Student: The target is a DUF982 domain-containing protein from the Brucella/Ochrobactrum group: MPFFNEASRIYIPAEVDFLRSCFTNAAVLLEESDHNYSGSELASCILMLYEHGLRERSRLTELAARLAHQRYTIRHDLRAMQTNSDIPEGTNNPVVG
The starting antibody Fv, numbered sequentially along each chain, is: VH: EVQLQQSGAELVKAGASVKLSCPASGLTSTADISHWVKQRPEQGLEWIGRIVALFGSTKFDPKFQGKATITADTSSNTAYLQLSSLTSEDTAVYYCARRVGYNEFYWGQGTTLTVSS VL: DIQMTQSSSSFSVSLGDRVTITCKATEDIDDELAWYQQKPGSAPRLLISGASTLETGVPSRFSGSGSGKDYTLSITSLQTEDVATYYCQQYYGGSLTFGGGTKLEIK

The two are predicted to dock like this:
Amino acid sequence: MPFFNEASRIYIPAEVDFLRSCFTNAAVLLEESDHNYSGSELASCILMLYEHGLRERSRLTELAARLAHQRYTIRHDLRAMQTNSDIPEGTNNPVVG
Amino acid sequence: EVQLQQSGAELVKAGASVKLSCPASGLTSTADISHWVKQRPEQGLEWIGRIVALFGSTKFDPKFQGKATITADTSSNTAYLQLSSLTSEDTAVYYCARRVGYNEFYWGQGTTLTVSS
Amino acid sequence: DIQMTQSSSSFSVSLGDRVTITCKATEDIDDELAWYQQKPGSAPRLLISGASTLETGVPSRFSGSGSGKDYTLSITSLQTEDVATYYCQQYYGGSLTFGGGTKLEIK
């Protein structure tokens, strides 16, 4: 997992193995369900959840998978709206013209 | 230890429907992929379909489109297979198989379904 | 849909034989292939995953090899408890499609 190579400088090997396991498990769920995601976003979601104290493998995996897909979807919706110069109400993101 | 304790044998009349269950114990995660597999007497293994419970996403072999419905209850870590409009061709053992992570696969003991006329 | 073909439905074998079972996929499955042993009345038992990774508790006389579309299960020095039906199964395309099975029978 290229996204956790630098984690070995911060975390012990067991923690790196745990993070990689969560990434692999989440990626399988996303790919087998045809849910789009960015690998870098998935890795970031895992690290953020881990740093907020989440240590249970299944819960971390589930939340990271959901978050990564949501972020992918939101980012692609915002790009589509920027090409049309309109931003729909109901997003927390600033309007980008 | 992961155990898939499938529901007990069923004897059901032709034309009816049946719902088979596959609760899991010993899994630390509801984030798995539940597959259902059919095996008629002295025949090979036929994949029916699967559900990714986290997203409610299903996929089926074309032969089972319209015959099978697969659902999951993530709170009870249970997958279900419903078969409709039963005929003698549905008489078989039905296995659930759960993929956990990359290459961990767990199998239930099978549920024998007998369809009577 | 990925189809899996096992070329032989049965082999007549003797104790101590080396047995080779082949499996072909209709497309490259990137080593996402499993081998199962099944005895009558029992659920399939996973022997090998990832084309060549032996599962815990499986005797070392079992081995898997191959890549791309072509995969092989080998049993060296066949034992009586190895008499069973063997299935290959792919898990690359989000489905679990199986080969037709190969039954080992004692001569």
């Amino acid at each position: 997992m290229p996204f956790f190579n630098e984690a070995s400088r911060i975390y012990i090997p067991a923690e790196v193995d745990f993070l990689r396991s969560c990434f692999t498990n989440a990626a399988v769920l996303l790919e087998e369900s045809d849910h789009n995601y960015s690998g870098s976003e998935l890795a970031s979601c895992i690290l953020m959840l881990y740093e907020h104290g989440l240590r249970e493998r299944s819960r971390l995996t589930e939340l990271a998978a959901r978050l990564a897909h949501q972020r992918y979807t939101i980012r692609h919706d915002l790009r589509a709206m920027q090409t049309n110069s309109d931003i729909p109400e109901g997003t927390n993101n600033p309007v980008v013209g | 230890e992961v155990q898939l304790q499938q529901s007990g044998a069923e004897l059901v009349k032709a034309g009816a429907s049946v719902k088979l269950s596959c609760p899991a114990s010993g899994l630390t995660s509801t984030a798995d992929i539940s597959h259902w597999v059919k095996q008629r007497p002295e025949q090979g293994l036929e994949w029916i379909g699967r559900i990714v419970a986290l997203f409610g996403s299903t996929k089926f072999d074309p032969k089972f489109q319209g015959k099978a419905t697969i659902t999951a209850d993530t709170s009870s870590n249970t997958a279900y297979l419903q078969l409709s409009s039963l005929t003698s061709e549905d008489t078989a053992v039905y296995y659930c198989a759960r993929r956990v992570g990359y290459n961990e696969f767990y199998w239930g003991q099978g549920t024998t379904l007998t369809v009577s006329s | 849909d990925i189809q899996m073909t096992q070329s032989s439905s049965s082999f007549s074998v003797s104790l101590g034989d080396r047995v080779t079972i082949t499996c072909k996929a209709t497309e490259d499955i990137d080593d996402e292939l499993a081998w199962y042993q099944q005895k009558p009345g029992s659920a399939p038992r996973l022997l090998i995953s990832g084309a060549s990774t032996l599962e815990t508790g499986v005797p070392s006389r079992f081995s898997g090899s191959g890549s791309g579309k072509d995969y092989t299960l080998s049993i060296t020095s066949l034992q009586t408890e190895d008499v069973a039906t063997y299935y290959c199964q792919q898990y690359y395309g989000g489905s679990l499609t199986f080969g037709g099975g190969t039954k080992l029978e004692i001569k």

Tutor: All structures and binding effects here are computed rather than measured, so they may be mistaken.

Student: What happens with heavy F55L and heavy Y102F?

Tutor: Heavy Phe55, in CDR-H2, rests against target Leu30, Ser33, His35 and Ala65, while heavy Tyr102, in CDR-H3, lies on target Thr24 and Val28. Predicted affinity falls sharply, and the mutant cannot be placed reliably. Leucine may cover that patch less well than a flat ring, though the lost tyrosine hydroxyl could also matter.

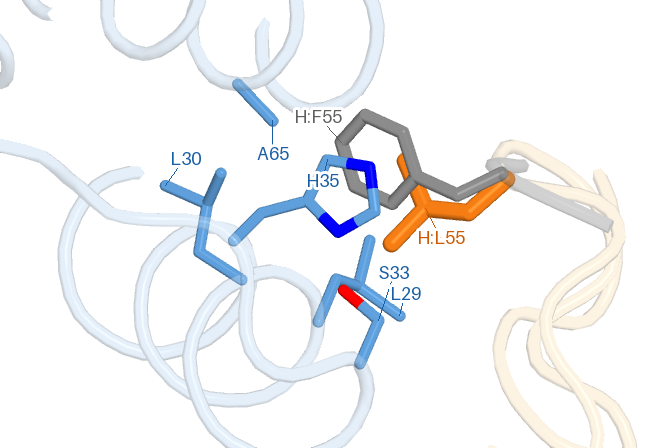
Heavy F55L on the earlier pose, by target Leu29, Leu30, Ser33, His35 and Ala65, with the old side chain gray, the new orange and target residues blue. These views use one predicted model apiece and draw its polar contacts as dashes; the text follows the consensus of the predictions, so the two can differ.

Student: And heavy R99Q with light Y92W?

Tutor: Heavy Arg99, in CDR-H3, forms a salt bridge with target Glu32. Light Tyr92, in CDR-L3, has no lasting contact. This mutant is much less likely to bind, by the model, and its pose is uncertain. Losing the positive charge is the likelier cause, but the bulkier tryptophan may contribute.

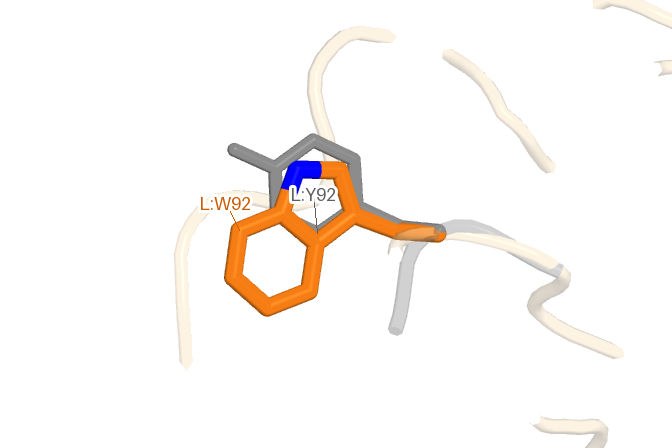
Light Y92W on the earlier pose, with no target residue near enough to show.

Student: What about light Y91F and light G94E, both in CDR-L3?

Tutor: Light Tyr91 grazes target Glu32, and the backbone of light Gly94 hydrogen-bonds to it. Predicted affinity is far lower, with no dependable structure. The new glutamate would plausibly repel target Glu32.

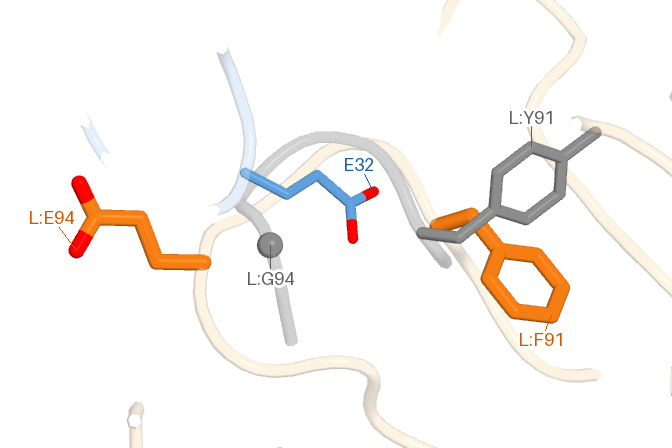
Light G94E and Y91F beside target Glu32.

Student: How do heavy G101N and light G93M fare?

Tutor: Heavy Gly101, in CDR-H3, brushes target Asn25 and Val28; light Gly93, in CDR-L3, brushes target Glu32. The mutant is predicted to bind more weakly. Heavy Asn101 hydrogen-bonds to target Asn25 and heavy Arg50 gains a salt bridge to target Glu32, but heavy Val52 loses target Ser33 and heavy Phe55 loses target Ala65. Perhaps the added bulk loosens the fit of CDR-H2.

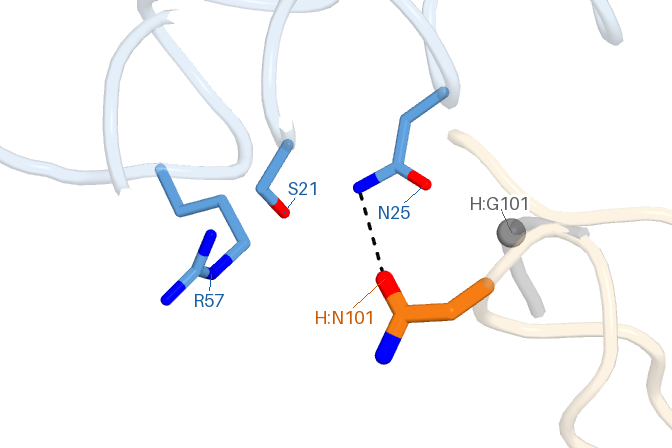
Heavy G101N near target Ser21, Asn25 and Arg57.

Student: Suppose the mutations are heavy Y102L and light G93D.

Tutor: Heavy Tyr102 covers target Thr24 and Val28, and light Gly93 just reaches target Glu32. Predicted affinity rises, making this the best design so far, and both mutations carry forward. Heavy Leu102 only skims the same two residues, and light Asp93 stays marginal, so the contacts don't explain the gain.

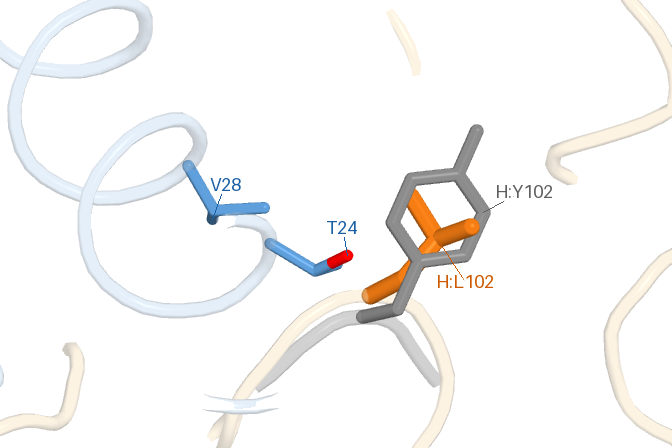
Heavy Y102L beside target Thr24 and Val28.

Student: Starting from that design, what do heavy S29L and light G94S do?

Tutor: Heavy Ser29, in CDR-H1, lightly touches target Ser58 and Glu62, and light Gly94 has its backbone bond to target Glu32. The mutant is predicted to bind more tightly and becomes the best design so far. Light Ser94 keeps that bond, nestles against target Glu32 and adds hydrogen bonds to its backbone and side chain. Heavy Leu29 makes no lasting contact, and heavy Val52 slips off target Glu32. A small hydroxyl suits a carboxylate, but the credit cannot be divided between the mutations.

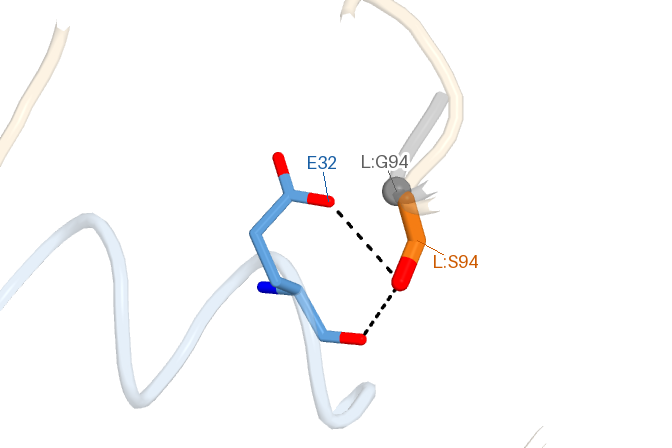
Light G94S beside target Glu32.

Student: With those two kept, what about heavy R50G and light D93M?

Tutor: Heavy Arg50, in CDR-H2, hydrogen-bonds to the backbone of target Glu32, which light Asp93 only grazes. Predicted affinity falls a long way. The pose shifts: heavy Gly50 loses contact, light Met93 lands on target Tyr72, Arg75 and His76, and light Ser94 gives up most of its hold on target Glu32. The arginine may have been helping to anchor the orientation.

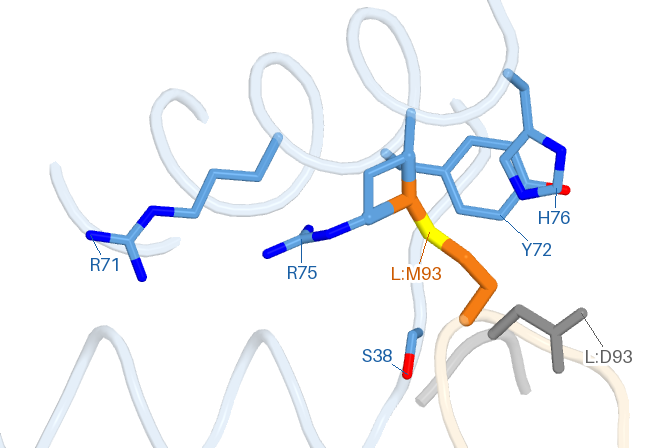
Light D93M, with the old binder laid onto the new pose, near target Ser38, Arg71, Tyr72, Arg75 and His76.

Student: And heavy R50F with heavy V52M?

Tutor: Heavy Arg50 bonds to the backbone of target Glu32, and nearby heavy Val52 sits against target Leu29 and Ser33. By the model, binding becomes far less likely, and no clear pose emerges. Phenylalanine offers neither charge nor a side-chain hydrogen bond, and methionine may be too long for the valine's place.

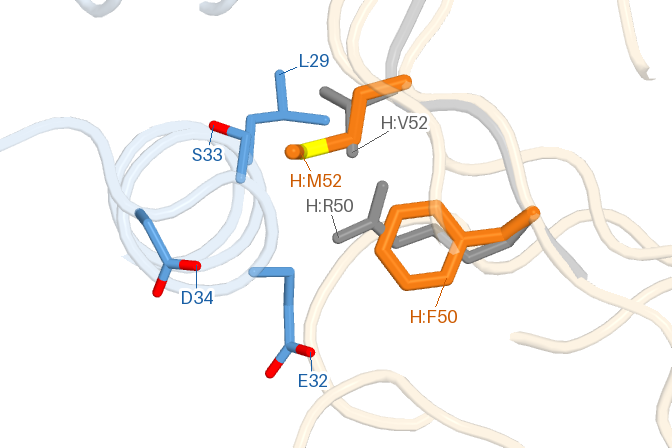
Heavy V52M and R50F on the earlier pose, near target Leu29, Glu32, Ser33 and Asp34.

Student: What comes of light Y92D and light D93E?

Tutor: Both original residues make only glancing contact with target Glu32. Predicted affinity is essentially unchanged, so neither mutation is kept. The replacements are just as peripheral, which probably explains why extra negative charge is tolerated here.

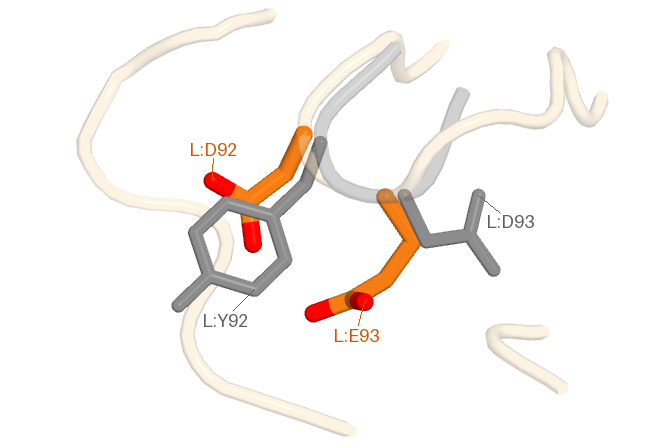
Light Y92D and D93E, with no target residue close enough to draw.

Student: How about heavy R50K with light D93N?

Tutor: Heavy Arg50 holds the backbone of target Glu32, with light Asp93 on that residue's fringe. Predicted affinity stays level, and the best design so far stands. Heavy Lys50 keeps the backbone bond and adds a salt bridge to target Glu32, while light Asn93 loses contact and light Ser94 loses its hydrogen bonds. Alongside the glycine and phenylalanine mutants, this suggests heavy position 50 needs a long, positive hydrogen-bond donor.

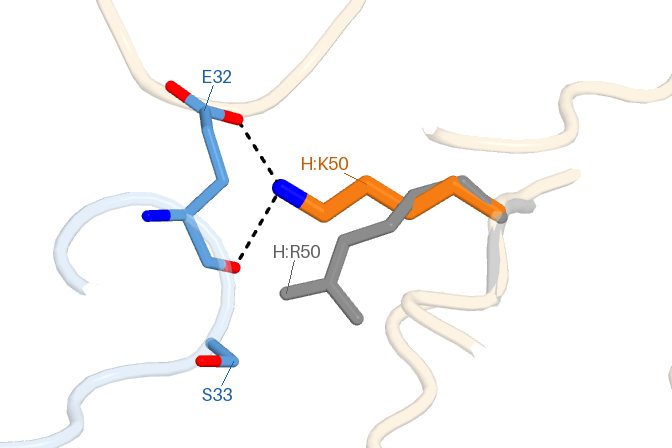
Heavy R50K beside target Glu32 and Ser33.

Student: What do heavy V52D and heavy G101R do?

Tutor: Heavy Val52 leans on target Leu29 and Ser33, and heavy Gly101 skims target Asn25 and Val28. The mutant is predicted to bind far more weakly, without a trustworthy pose. Aspartate would put a charge against a leucine and close to target Glu32, and arginine may not fit where glycine sat.

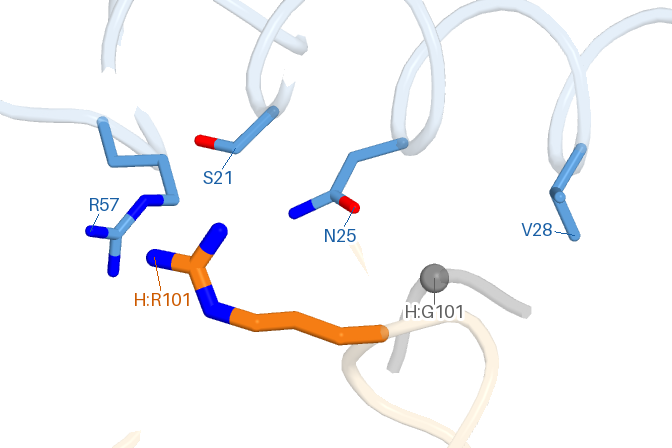
Heavy G101R on the earlier pose, near target Ser21, Asn25, Val28 and Arg57.

Student: And heavy F55N together with light Y92L?

Tutor: In the best design so far, heavy Phe55 contacts target Leu30, His35, Ala65 and Arg66; light Tyr92 hardly reaches target Glu32. Predicted affinity is much lower, and the placement is unreliable. Since light position 92 has tolerated aspartate, suspicion falls on the lost phenylalanine ring, as with heavy F55L.

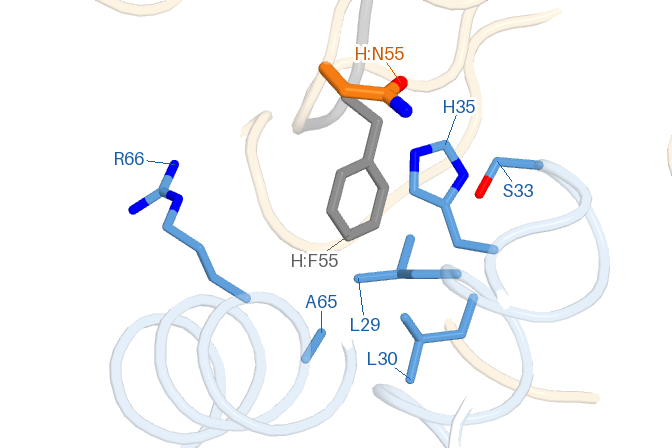
Heavy F55N on the earlier pose, near target Leu29, Leu30, Ser33, His35, Ala65 and Arg66.

Student: What about heavy T28S and heavy A31L, in CDR-H1?

Tutor: Both original residues rest on target Ser58, and heavy Thr28 also hydrogen-bonds to it. Predicted affinity falls. Heavy Ser28 loses contact, though heavy Leu31 touches target Ser58 and Thr61 and bonds through its backbone to target Asn25, and heavy Leu54 gains target Arg66. Threonine's methyl may help position its hydroxyl, or the larger leucine may displace the loop.

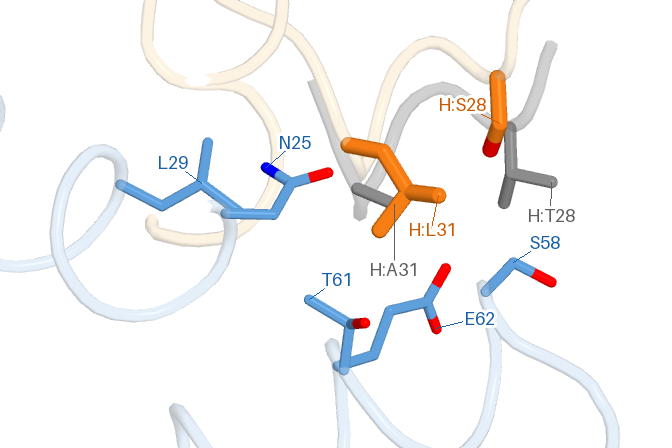
Heavy A31L and T28S near target Asn25, Leu29, Ser58, Thr61 and Glu62.

Student: Suppose heavy S57A is combined with heavy L102Y.

Tutor: Heavy Ser57, in CDR-H2, lies against target Ser33, and heavy Leu102 brushes target Thr24 and Val28. Predicted affinity hardly moves, so neither is adopted. Heavy Ala57 keeps the contact, suggesting the hydroxyl is dispensable. Heavy Tyr102 again covers target Thr24 and Val28, which cautions against crediting leucine alone for the earlier gain.

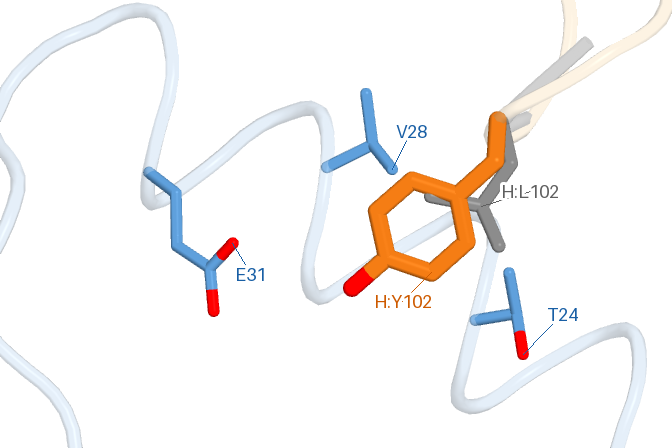
Heavy L102Y near target Thr24, Val28 and Glu31.

Student: How do heavy L54F and heavy G101L turn out?

Tutor: Heavy Leu54, in CDR-H2, presses on target Glu62, and heavy Gly101 lies just within reach of target Asn25 and Val28. This mutant is far less likely to bind, by the model, and has no convincing pose. Either larger side chain could crowd the interface. Asparagine, arginine and leucine at heavy position 101 all accompany losses, hinting at little room there.

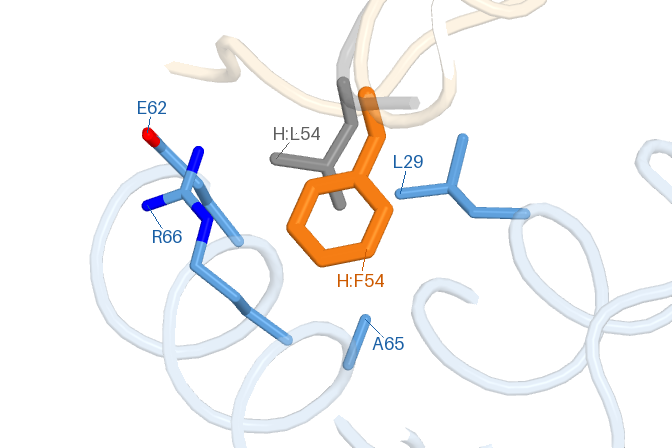
Heavy L54F on the earlier pose, near target Leu29, Glu62, Ala65 and Arg66.

Student: And heavy T28D with light S94N?

Tutor: Heavy Thr28 hydrogen-bonds to target Ser58, and light Ser94 has several bonds to target Glu32. Predicted affinity falls steeply. Heavy Asp28 retains its partner but sits near the like-charged target Glu56. Light Asn94 still touches target Glu32 but keeps only the bond to its backbone. Repulsion and a poorer fit may both contribute.

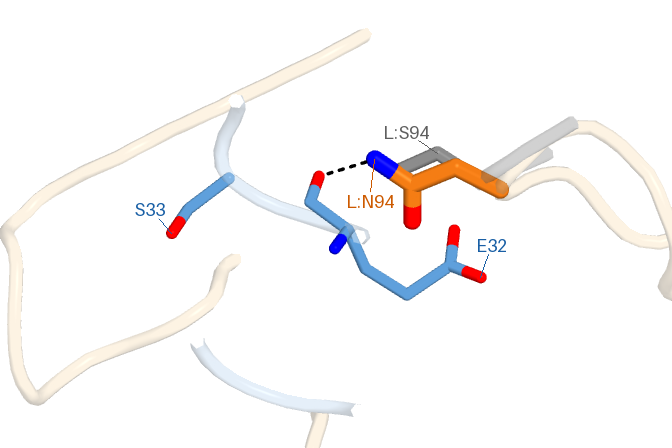
Light S94N beside target Glu32 and Ser33.

Student: What happens with heavy V52S and light T53D?

Tutor: Heavy Val52 fits against target Leu29 and Ser33, while light Thr53, in CDR-L2, has no regular contact. Predicted affinity is far lower. Heavy Ser52 only grazes target Ser33, and heavy Thr30, heavy Ser57 and light Ser94 each lose a contact, though heavy Ile33 reaches target Leu29. Light Asp53 stays clear, so the lost nonpolar bulk of valine is the likelier cause.

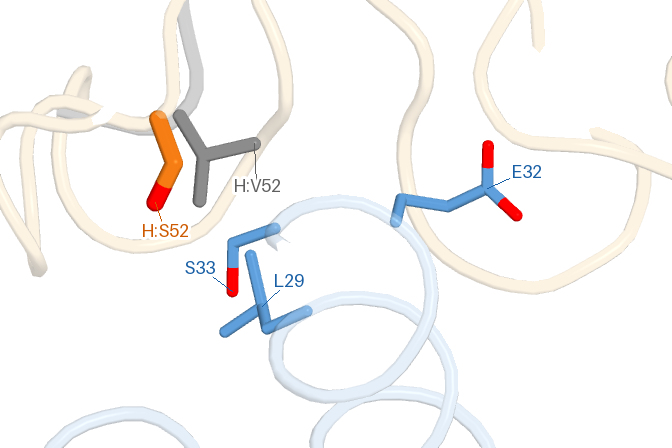
Heavy V52S near target Leu29, Glu32 and Ser33.

Student: And heavy V52I with light S95P?

Tutor: Heavy Val52 touches target Leu29 and Ser33; light Ser95, in CDR-L3, makes no lasting contact. The mutant is predicted to bind about as tightly, and is not carried forward. Heavy Ile52 rests on target Glu32 and Ser33, and light Pro95 stays away. Light Ser94 again loses its hydrogen bonds with no net cost, so they may not be essential. Unlike methionine, aspartate and serine, isoleucine shares valine's branched, nonpolar shape, which probably suits this spot.

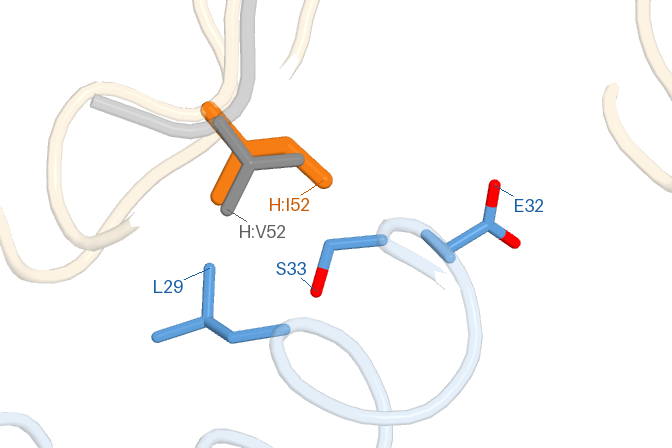
Heavy V52I near target Leu29, Glu32 and Ser33.

Student: Which design is best overall?

Tutor: The one carrying heavy S29L, heavy Y102L, light G93D and light G94S. Its predicted affinity is far higher than the starting design's, and its interface is modelled with confidence: VH: EVQLQQSGAELVKAGASVKLSCPASGLTLTADISHWVKQRPEQGLEWIGRIVALFGSTKFDPKFQGKATITADTSSNTAYLQLSSLTSEDTAVYYCARRVGLNEFYWGQGTTLTVSS VL: DIQMTQSSSSFSVSLGDRVTITCKATEDIDDELAWYQQKPGSAPRLLISGASTLETGVPSRFSGSGSGKDYTLSITSLQTEDVATYYCQQYYDSSLTFGGGTKLEIK

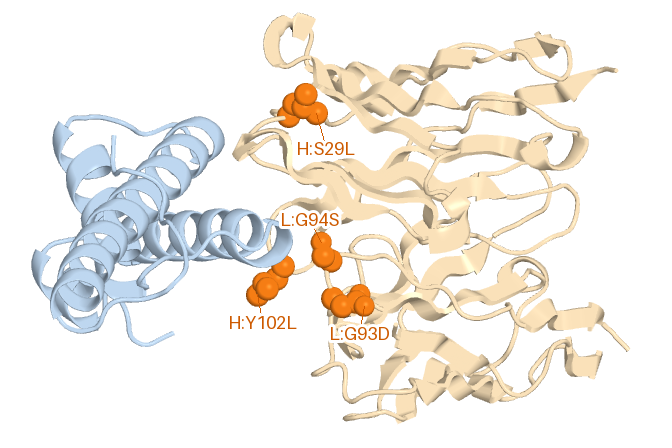
The final complex, with the target pale blue, the binder pale orange and side chains that differ from the start as orange spheres.

Student: So what does this target want from a binder?

Tutor: The predictions favor surrounding target Glu32 with positive charge and hydrogen-bond donors: heavy Arg99, arginine or lysine at heavy position 50, and a small serine at light position 94. The binder's own light Glu32 remains close to that like charge, an untested possible weakness.

They also favor a nonpolar CDR-H2 against the mostly helical site: valine or isoleucine at heavy position 52, by target Leu29 and Ser33, heavy Leu54 on target Glu62, and the ring of heavy Phe55 over target Leu30, His35, Ala65 and Arg66. In CDR-H1, heavy Thr28 and Thr30 supply hydrogen bonds to target Ser58 and Glu62. Heavy positions 57 and 102 and light positions 92, 93 and 95 appear more forgiving.

The mutations came in pairs, so each preference is an inference. Still, the predictions argue against removing the positive charges, replacing the ring at heavy position 55, making heavy position 52 polar, enlarging heavy Gly101, or putting an acid at heavy position 28 or light position 94.